# Antibody Fv variants against a Chlorobiaceae DUF3558 domain-containing protein

The target is a DUF3558 domain-containing protein from Chlorobiaceae.

Target sequence: MFPGGCTNVSDTETSSISGQSARQGLIEPCELITREDAERILGEPVLKGERSEQEAVGLKLCMYNPVDTNSWGFLQVALTQSAFMPENGLPPSDIFFSIRDAMSETRQDLEGLGDSAFIATGGLYLLKDEYYISIGAGNIDRPDVQERLKRAGKQALERLELLL

Starting Fv, numbered sequentially along each chain: VH: QVQLVQSGAEVKKPGASVKVSCKASGYTFTTYYINWVRQAPGQGLEWMGLIFVNSFETNYAQKLQGRVTMTTDTSTSTAYMELRSLRSDDTAVYYCARTNGLGFFIYWGQGTLVTVSS VL: DIQMTQSPSSLSASVGDRVTITCKASQNIGIFLGWYQQKPGKAPKRLIYYAKILESGVPSRFSGSGSGTEFTLTISNLQPEDFATYYCQQDLAFSWTFGQGTKLEIK

The predicted pose of the binder on its target:
């Protein structure tokens, strides 16, 4: 779907709810990886997380850009969850497995991270129950990007499990 | 006011390379993806690949792997597509197309005709 | 590897008609399907994304439906400006595949 990369679109805020998850049980990706977590993972100061969402696919997004405008570092955390999905929407697990199967020739499966996890074009993809997390941090051909992705994935999963 | 302005038409001989440019304006270049799509005369649309502008990560159509290179120059907000070892069946209009990370706000460049003839 | 097959390849209709174009994917793509309109000499224009969501400014006479492997574009109350070529497009996992196109011609 939209693993990796970033978005500058802020006009997709929830139409009935502004600046906050008002529905019981909604998780914010900026809470899975906080600004402080992103600074630690990237090794540099970052701006406040930029939030965006797409209700049609139950997606919330948190983007951390570096304070240094010359830095290429960034961290993008996306969360797809049932509680944010429209009534007739797809289960987050169905979305995850469709993406995983489409990347079967190129993905690098990860052991011991959630129910299923892999690295591929776009970043790290992680499923835990009906929570689908994707994380972008740059070109996965770079070893330092892969290290950042694994650290971020572990952190996001730990926070998710505390909130469940 | 989002604009993608592509370089002008080109005529090439078989075996040469072509590099088409796509200059972006009216938005923050580094927060979007650039796709490249071509269309041979009288034919349908063929996706060539994409580049994640902020990460420089690329994903190319399998058919073109090894012949295509997509790059960006963030200082000029310009994306490039280079196709090497040209053949006559590479004659097409080449488009760049922007999307954001959520699949919104797609914009297309005006197209660049590349003609490959002996 | 995802292939998209459209039907019909061409279609003749009159102003005011309702037409249906179908698209099949070679594997389950969920709702990650777009519909495009292209007029001669112009870049494609996306009408629908996520199978059923209209782009801003697209008339409500256009509608999309389907999920998984089978998808439908319906155009109701055809207008003169609707005569064009239409493409479906899968948008799963950072790749695109277009159907071969459906040319909609005035009868």
């Amino acid at each position: 779907m939209f693993p990796g990369g970033c978005t500058n679109v802020s006009d997709t805020e929830t139409s009935s709810i502004s600046g906050q998850s008002a529905r019981q049980g909604l998780i914010e990706p900026c809470e899975l990886i906080t600004r402080e977590d992103a600074e630690r993972i990237l090794g540099e100061p970052v701006l406040k997380g930029e939030r965006s969402e797409q209700e049609a696919v139950g997606l919330k997004l948190c983007m951390y850009n570096p304070v240094d405008t010359n830095s290429w570092g960034f961290l993008q955390v996306a969360l797809t969850q049932s509680a944010f999905m429209p009534e007739n929407g797809l289960p987050p697990s169905d979305i995850f497995f469709s993406i995983r199967d489409a990347m079967s020739e190129t993905r690098q499966d990860l052991e011991g991270l959630g129910d299923s996890a892999f690295i591929a074009t776009g970043g790290l993809y992680l499923l835990k129950d009906e929570y689908y997390i994707s994380i972008g941090a740059g070109n996965i051909d770079r070893p330092d990007v892969q290290e950042r992705l694994k650290r971020a994935g572990k952190q996001a999963l730990e926070r998710l499990e505390l909130l469940l | 006011q989002v604009q993608l302005v592509q370089s002008g038409a080109e005529v090439k001989k078989p075996g040469a390379s072509v590099k088409v440019s796509c200059k972006a304006s009216g938005y923050t270049f580094t927060t979007y993806y650039i796709n490249w799509v071509r269309q041979a005369p009288g034919q349908g649309l063929e996706w060539m690949g994409l580049i994640f502008v902020n990460s420089f990560e690329t994903n190319y159509a399998q058919k073109l792997q090894g012949r295509v290179t997509m790059t960006t120059d963030t200082s000029t907000s310009t994306a490039y597509m280079e196709l090497r070892s040209l053949r006559s069946d590479d004659t097409a209009v080449y488009y760049c197309a922007r999307t954001n990370g959520l699949g919104f706000f797609i914009y297309w460049g005006q197209g660049t005709l590349v003609t490959v003839s002996s | 590897d995802i292939q998209m097959t459209q039907s019909p390849s061409s279609l003749s209709a009159s102003v005011g008609d309702r037409v249906t174009i179908t698209c099949k994917a070679s594997q389950n793509i969920g709702i990650f399907l777009g519909w495009y309109q292209q007029k001669p000499g112009k870049a494609p224009k996306r009408l629908i994304y996520y199978a059923k969501i209209l782009e801003s400014g697209v008339p409500s006479r256009f509608s999309g439906s389907g999920s998984g492997t089978e998808f439908t574009l319906t155009i109701s109350n055809l207008q003169p400006e609707d005569f064009a070529t239409y493409y479906c497009q899968q948008d799963l996992a950072f790749s695109w595949t277009f159907g071969q196109g459906t040319k909609l011609e005035i009868k």

All structures and binding outcomes here come from computation, not measurement.

## Step 1: VH E57Y and VL Y50Q

VH E57 in CDR-H2 lies against target T121 and N139, and VL Y50 in CDR-L2 against target V57. Swapping them for tyrosine and glutamine, respectively, is predicted to impair binding, so the starting design remains the incumbent. The variant cannot be placed reliably, leaving no contacts to explain the result.

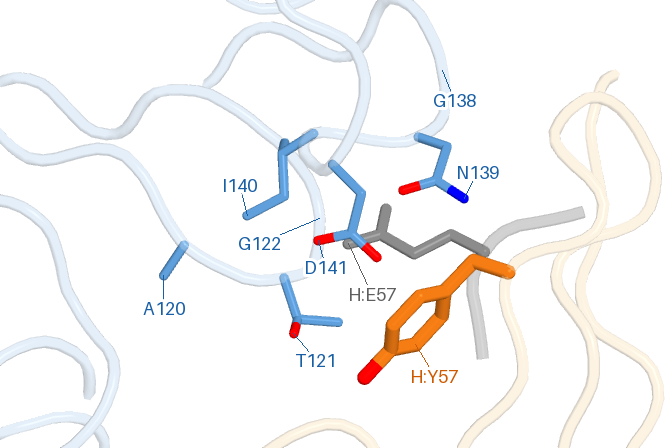
VH E57Y near target T121, G122 and N139, with the old side chain gray, the new one orange and target residues blue. Dashes in these pictures mark polar contacts in a single prediction; only those that persist from model to model count as bonds in the text.

## Step 2: VH G103W and VL L92A

Tryptophan replaces VH G103, a CDR-H3 residue without lasting target contact, while alanine replaces VL L92, which meets the target's helical S98, I99 and A102 from CDR-L3. Predicted binding weakens, and the pair is dropped. No dependable pose emerges, though either the added bulk or the loss of leucine's hydrophobic surface could be responsible.

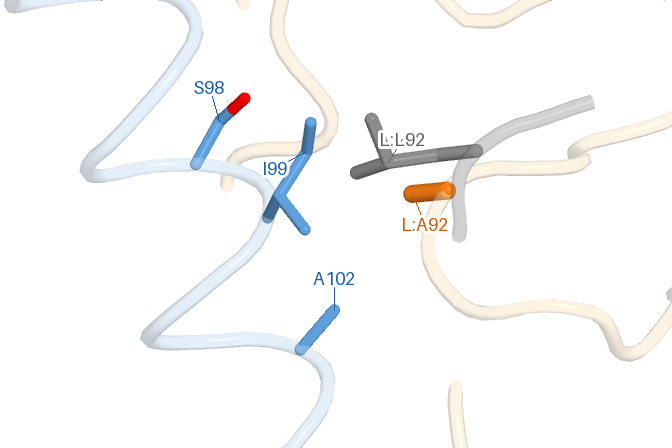
VL L92A beside target S98, I99 and A102.

## Step 3: VH G103V and VL K52S

VH G103 now becomes valine, and VL K52 in CDR-L2, which grazes target N88, becomes serine. The pair is predicted to improve binding greatly and gives the new incumbent.

In a shifted pose, VH V103, VH Y33 and VL F94 all reach target M1, while VL S52 has no consistent partner. VH N54 leaves target F74, and VL I53 leaves target A56. Valine may supply a compact hydrophobic contact and stiffen the loop, but its effect cannot be separated from the removal of lysine's charge.

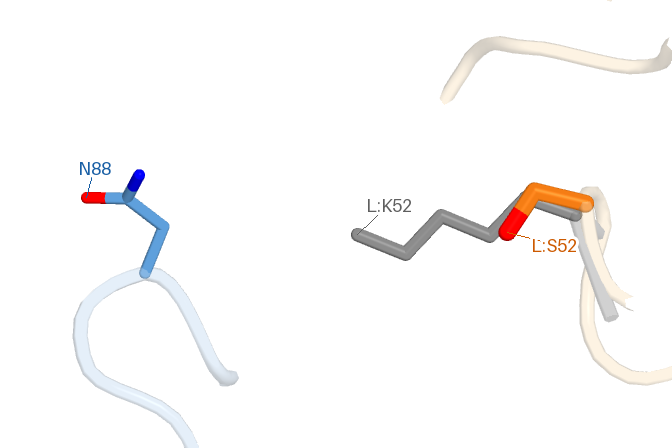
VL K52S near target N88.

## Step 4: VL L92V

VL L92, resting on target S98 and I99, is shortened to valine. This swap alone is predicted to impair binding, so leucine stays. Valine retains only the contact with target I99, and VH E57 loses a hydrogen bond to the target's G122 backbone. Leucine's reach along the helix probably matters as well as its hydrophobicity.

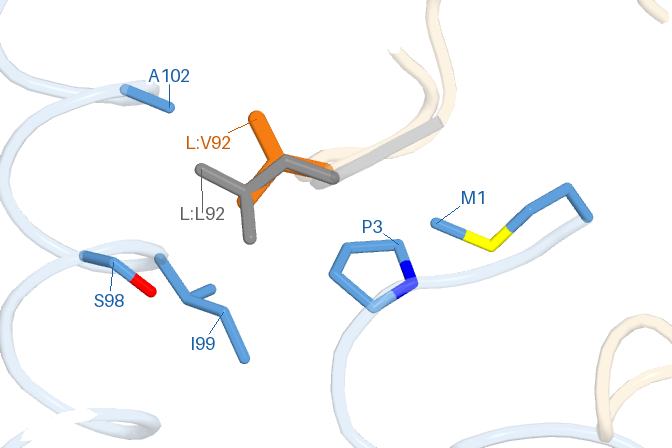
VL L92V with target S98, I99 and A102.

## Step 5: VH F52Y and VH S55A

Within CDR-H2, VH F52 covers target T121 and G122, and VH S55 adjoins target G138. Changing them to tyrosine and alanine sharply impairs predicted binding, and the incumbent stands.

VH Y52 meets target F74 instead, VH A55 keeps target G138, and VH Y33 loses target M1. The added hydroxyl may displace the ring from the target loop, although the serine swap could also contribute.

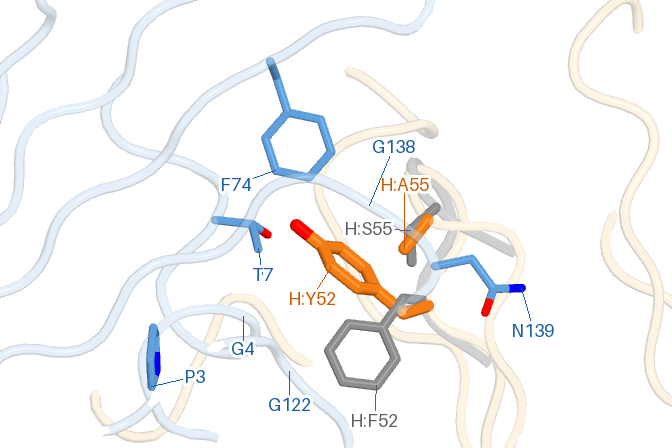
VH F52Y and S55A among target F74, G122 and G138.

## Step 6: VH L102R and VL F94N

Arginine replaces VH L102 in CDR-H3, which skims target T7, S52, E53, Q54 and L59. Asparagine replaces VL F94 in CDR-L3, which contacts target M1, F2 and T121. Binding is predicted to suffer severely, and neither swap is kept. The pose is uncertain, but both sites plausibly need the nonpolar surface that these swaps remove.

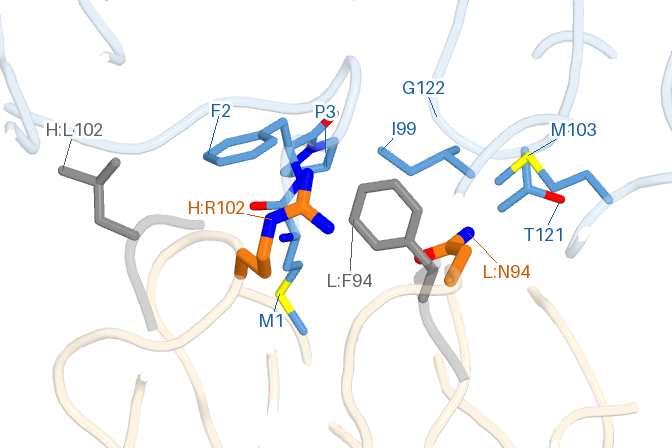
VH L102R and VL F94N, overlaid on the incumbent's pose, with target M1, F2 and T121.

## Step 7: VH F105D

VH F105 in CDR-H3 has no persistent target contact and becomes aspartate. Predicted binding improves, making this variant the incumbent.

The aspartate also lacks a stable partner, but the pose moves. VH N54 regains target F74 and VH L102 gains target L61, while VH Y33 leaves target M1 and VH F104 leaves target Q54. The benefit seems indirect, perhaps arising from the loop's shape.

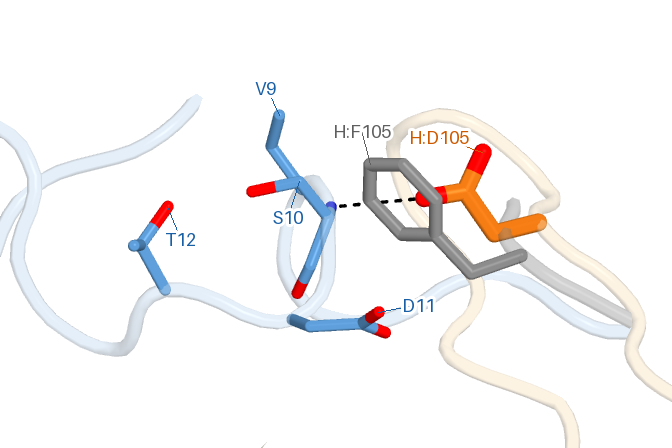
VH F105D with target V9, S10, D11 and T12.

## Step 8: VH L102S and VL F94T

VH L102 now sits against target strand residues S52, E53, L59 and L61, and VL F94 against target T121 and G122. Serine and threonine in their places are predicted to impair binding heavily and are discarded. The complex cannot be modelled with confidence. As in step 6, lost hydrophobic packing is a likely cause, but neither position is tested alone.

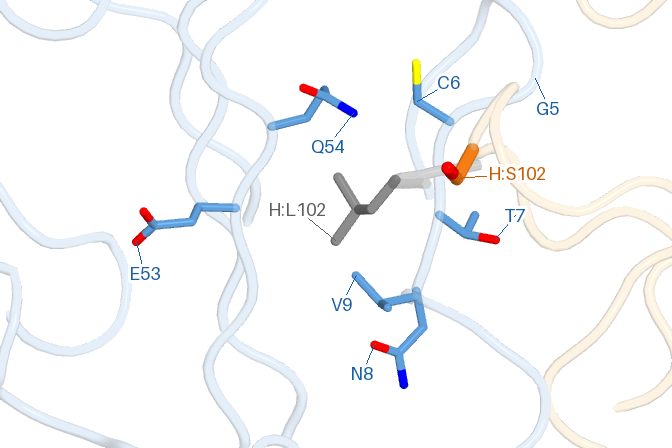
VH L102S, superimposed on the incumbent's pose, near target T7, E53 and Q54.

## Step 9: VH G101Q and VH F104T

Neither VH G101 nor VH F104 in CDR-H3 holds a steady contact in the incumbent. Their replacement by glutamine and threonine is predicted to improve binding, and both swaps carry forward.

The pose shifts, with VH Q101 brushing target L61 and Q76 and VH T104 just reaching target Q54. Such light contacts explain little, although shedding an unused aromatic ring or restraining a flexible backbone might help the loop settle.

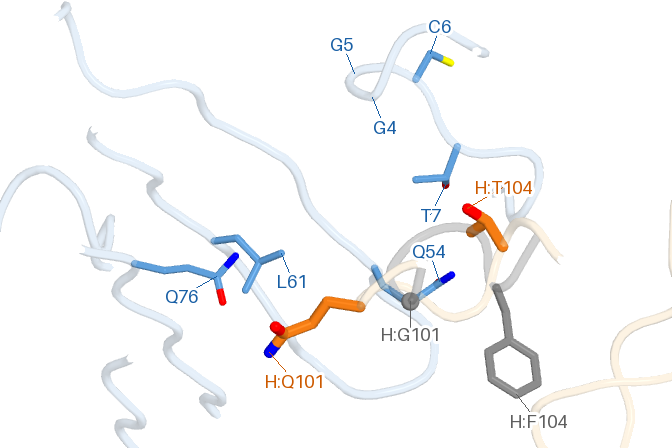
VH G101Q and F104T beside target Q54, L61 and Q76.

## Step 10: VH E57Y and VH T104Y

VH E57 contacts target T121 and N139 and hydrogen-bonds to the target's G122 backbone, while VH T104 grazes target Q54. With tyrosine at both positions, predicted binding falls steeply, so the incumbent is retained.

In the altered pose, VH Y57 rests on and hydrogen-bonds to target T121, but VH Y104 finds no regular partner. VH F52 loses target T121 and G122, and VH L102 loses target L61. Glutamate's carboxylate probably suits this target loop's backbone better than a bulky phenol, consistent with step 1, though neither step isolates that swap.

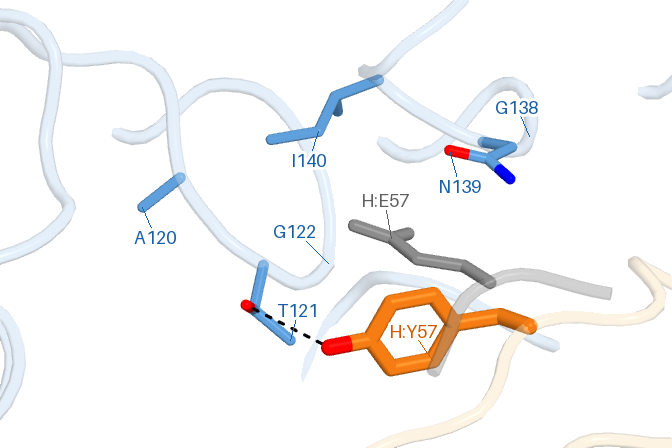
VH E57Y beside target T121, G122 and N139.

## Step 11: VH T31V

VH T31 in CDR-H1, in marginal contact with target M63, becomes the similarly shaped valine. Predicted binding is essentially unchanged, and threonine stays. Valine sits more firmly against the methionine as the pose shifts, suggesting that a closer hydrophobic contact here brings little net benefit.

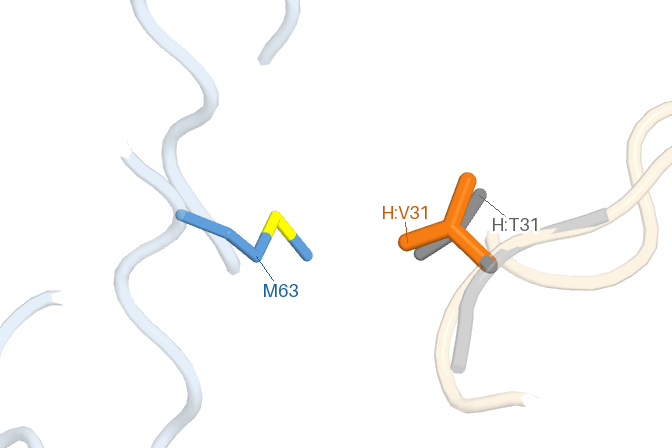
VH T31V next to target M63.

## Step 12: VL Q27F and VL A93F

VL Q27 in CDR-L1 hydrogen-bonds to the target's S98 backbone and touches target A102, while VL A93 in CDR-L3 meets target M103. Phenylalanine at both sites is predicted to impair binding greatly, and the variant is set aside.

VL F27 disengages, whereas VL F93 still contacts target M103. The pose changes, separating VH F52 from target T121 and G122 and breaking the hydrogen bond between VL N28 and target D94. A lost polar anchor, crowding at the helix, or both may be responsible.

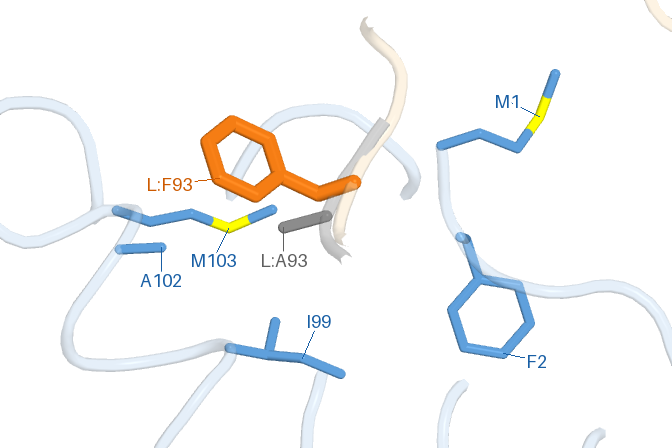
VL A93F near target I99, A102 and M103.

## Step 13: VH Y27V

Valine replaces VH Y27, a CDR-H1 residue with no sustained target contact. The swap leaves predicted binding about level and is not adopted. Although the pose moves, valine also stays clear of the target, which probably explains the tolerance.

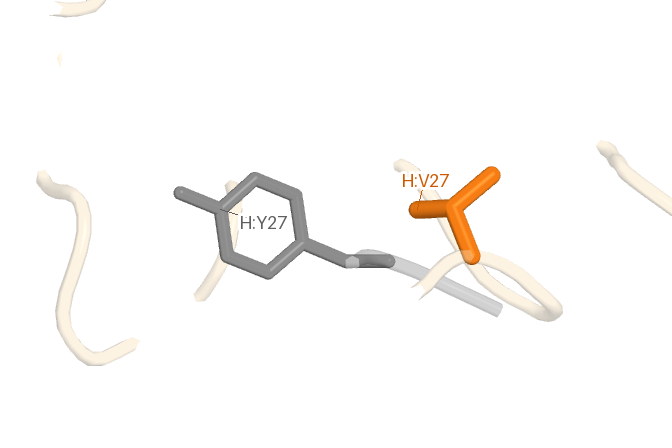
VH Y27V, with no target residue near enough to draw.

## Step 14: VH Q101S and VL Y50S

Serine replaces both VH Q101, which brushes target L61 and Q76, and VL Y50, which spans target Q54, A56 and V57. A large loss of binding is predicted, and the incumbent holds.

VH S101 only skims target F2, P3, G4, L61 and Q76. VL S50 hydrogen-bonds to target Q54, while VL N28 loses its bond to target D94. A small polar group probably cannot replace tyrosine's broad face, in keeping with step 1, but the VH swap may share the cost.

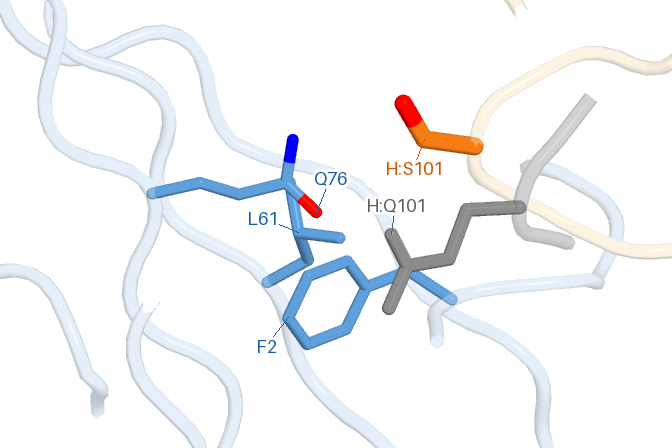
VH Q101S with target F2, L61 and Q76.

## The design with VH G101Q, G103V, F104T, F105D and VL K52S

The best design overall is the incumbent from step 9, which is predicted to bind far better than the starting Fv.

Final sequence: VH: QVQLVQSGAEVKKPGASVKVSCKASGYTFTTYYINWVRQAPGQGLEWMGLIFVNSFETNYAQKLQGRVTMTTDTSTSTAYMELRSLRSDDTAVYYCARTNQLVTDIYWGQGTLVTVSS VL: DIQMTQSPSSLSASVGDRVTITCKASQNIGIFLGWYQQKPGKAPKRLIYYASILESGVPSRFSGSGSGTEFTLTISNLQPEDFATYYCQQDLAFSWTFGQGTKLEIK

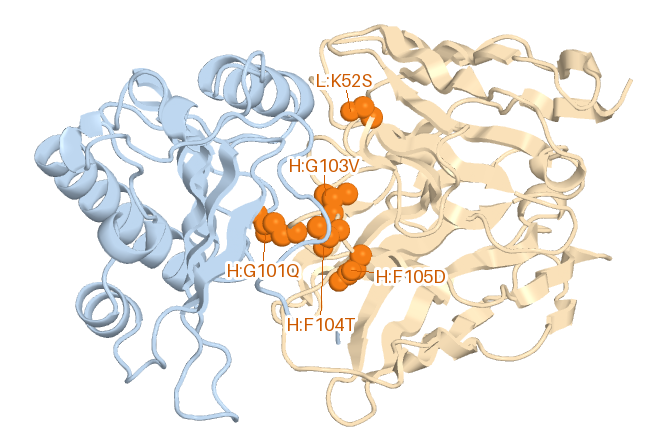
The whole final complex, with the target pale blue, the Fv pale orange and side chains that differ from the start as orange spheres.

## What the predictions favor against this target

The modelled interface favors hydrophobic side chains of suitable reach: leucine at VL 92 against target S98 and I99, leucine at VH 102 against target L61, and phenylalanine at VH 52 and VL 94 over target T121 and G122. VL I31, F32 and Y50 gather around target V57. Of these preferences, only that at VL 92 rests on an isolated swap.

Polar side chains appear useful where they form specific hydrogen bonds: VH E57 to the target's G122 backbone, VL Q27 to its S98 backbone and VL N28 to its D94. In CDR-H3, the predictions favor VH Q101, V103, T104 and D105, perhaps more for loop shape than for direct contact.

The predictions disfavor shortening VL L92. With the caution due to paired swaps, they also disfavor polar replacements at VH 102, VL 50 and VL 94, a hydroxyl on VH F52, and aromatic rings at VH 57, 103 and 104 or VL 27 and 93.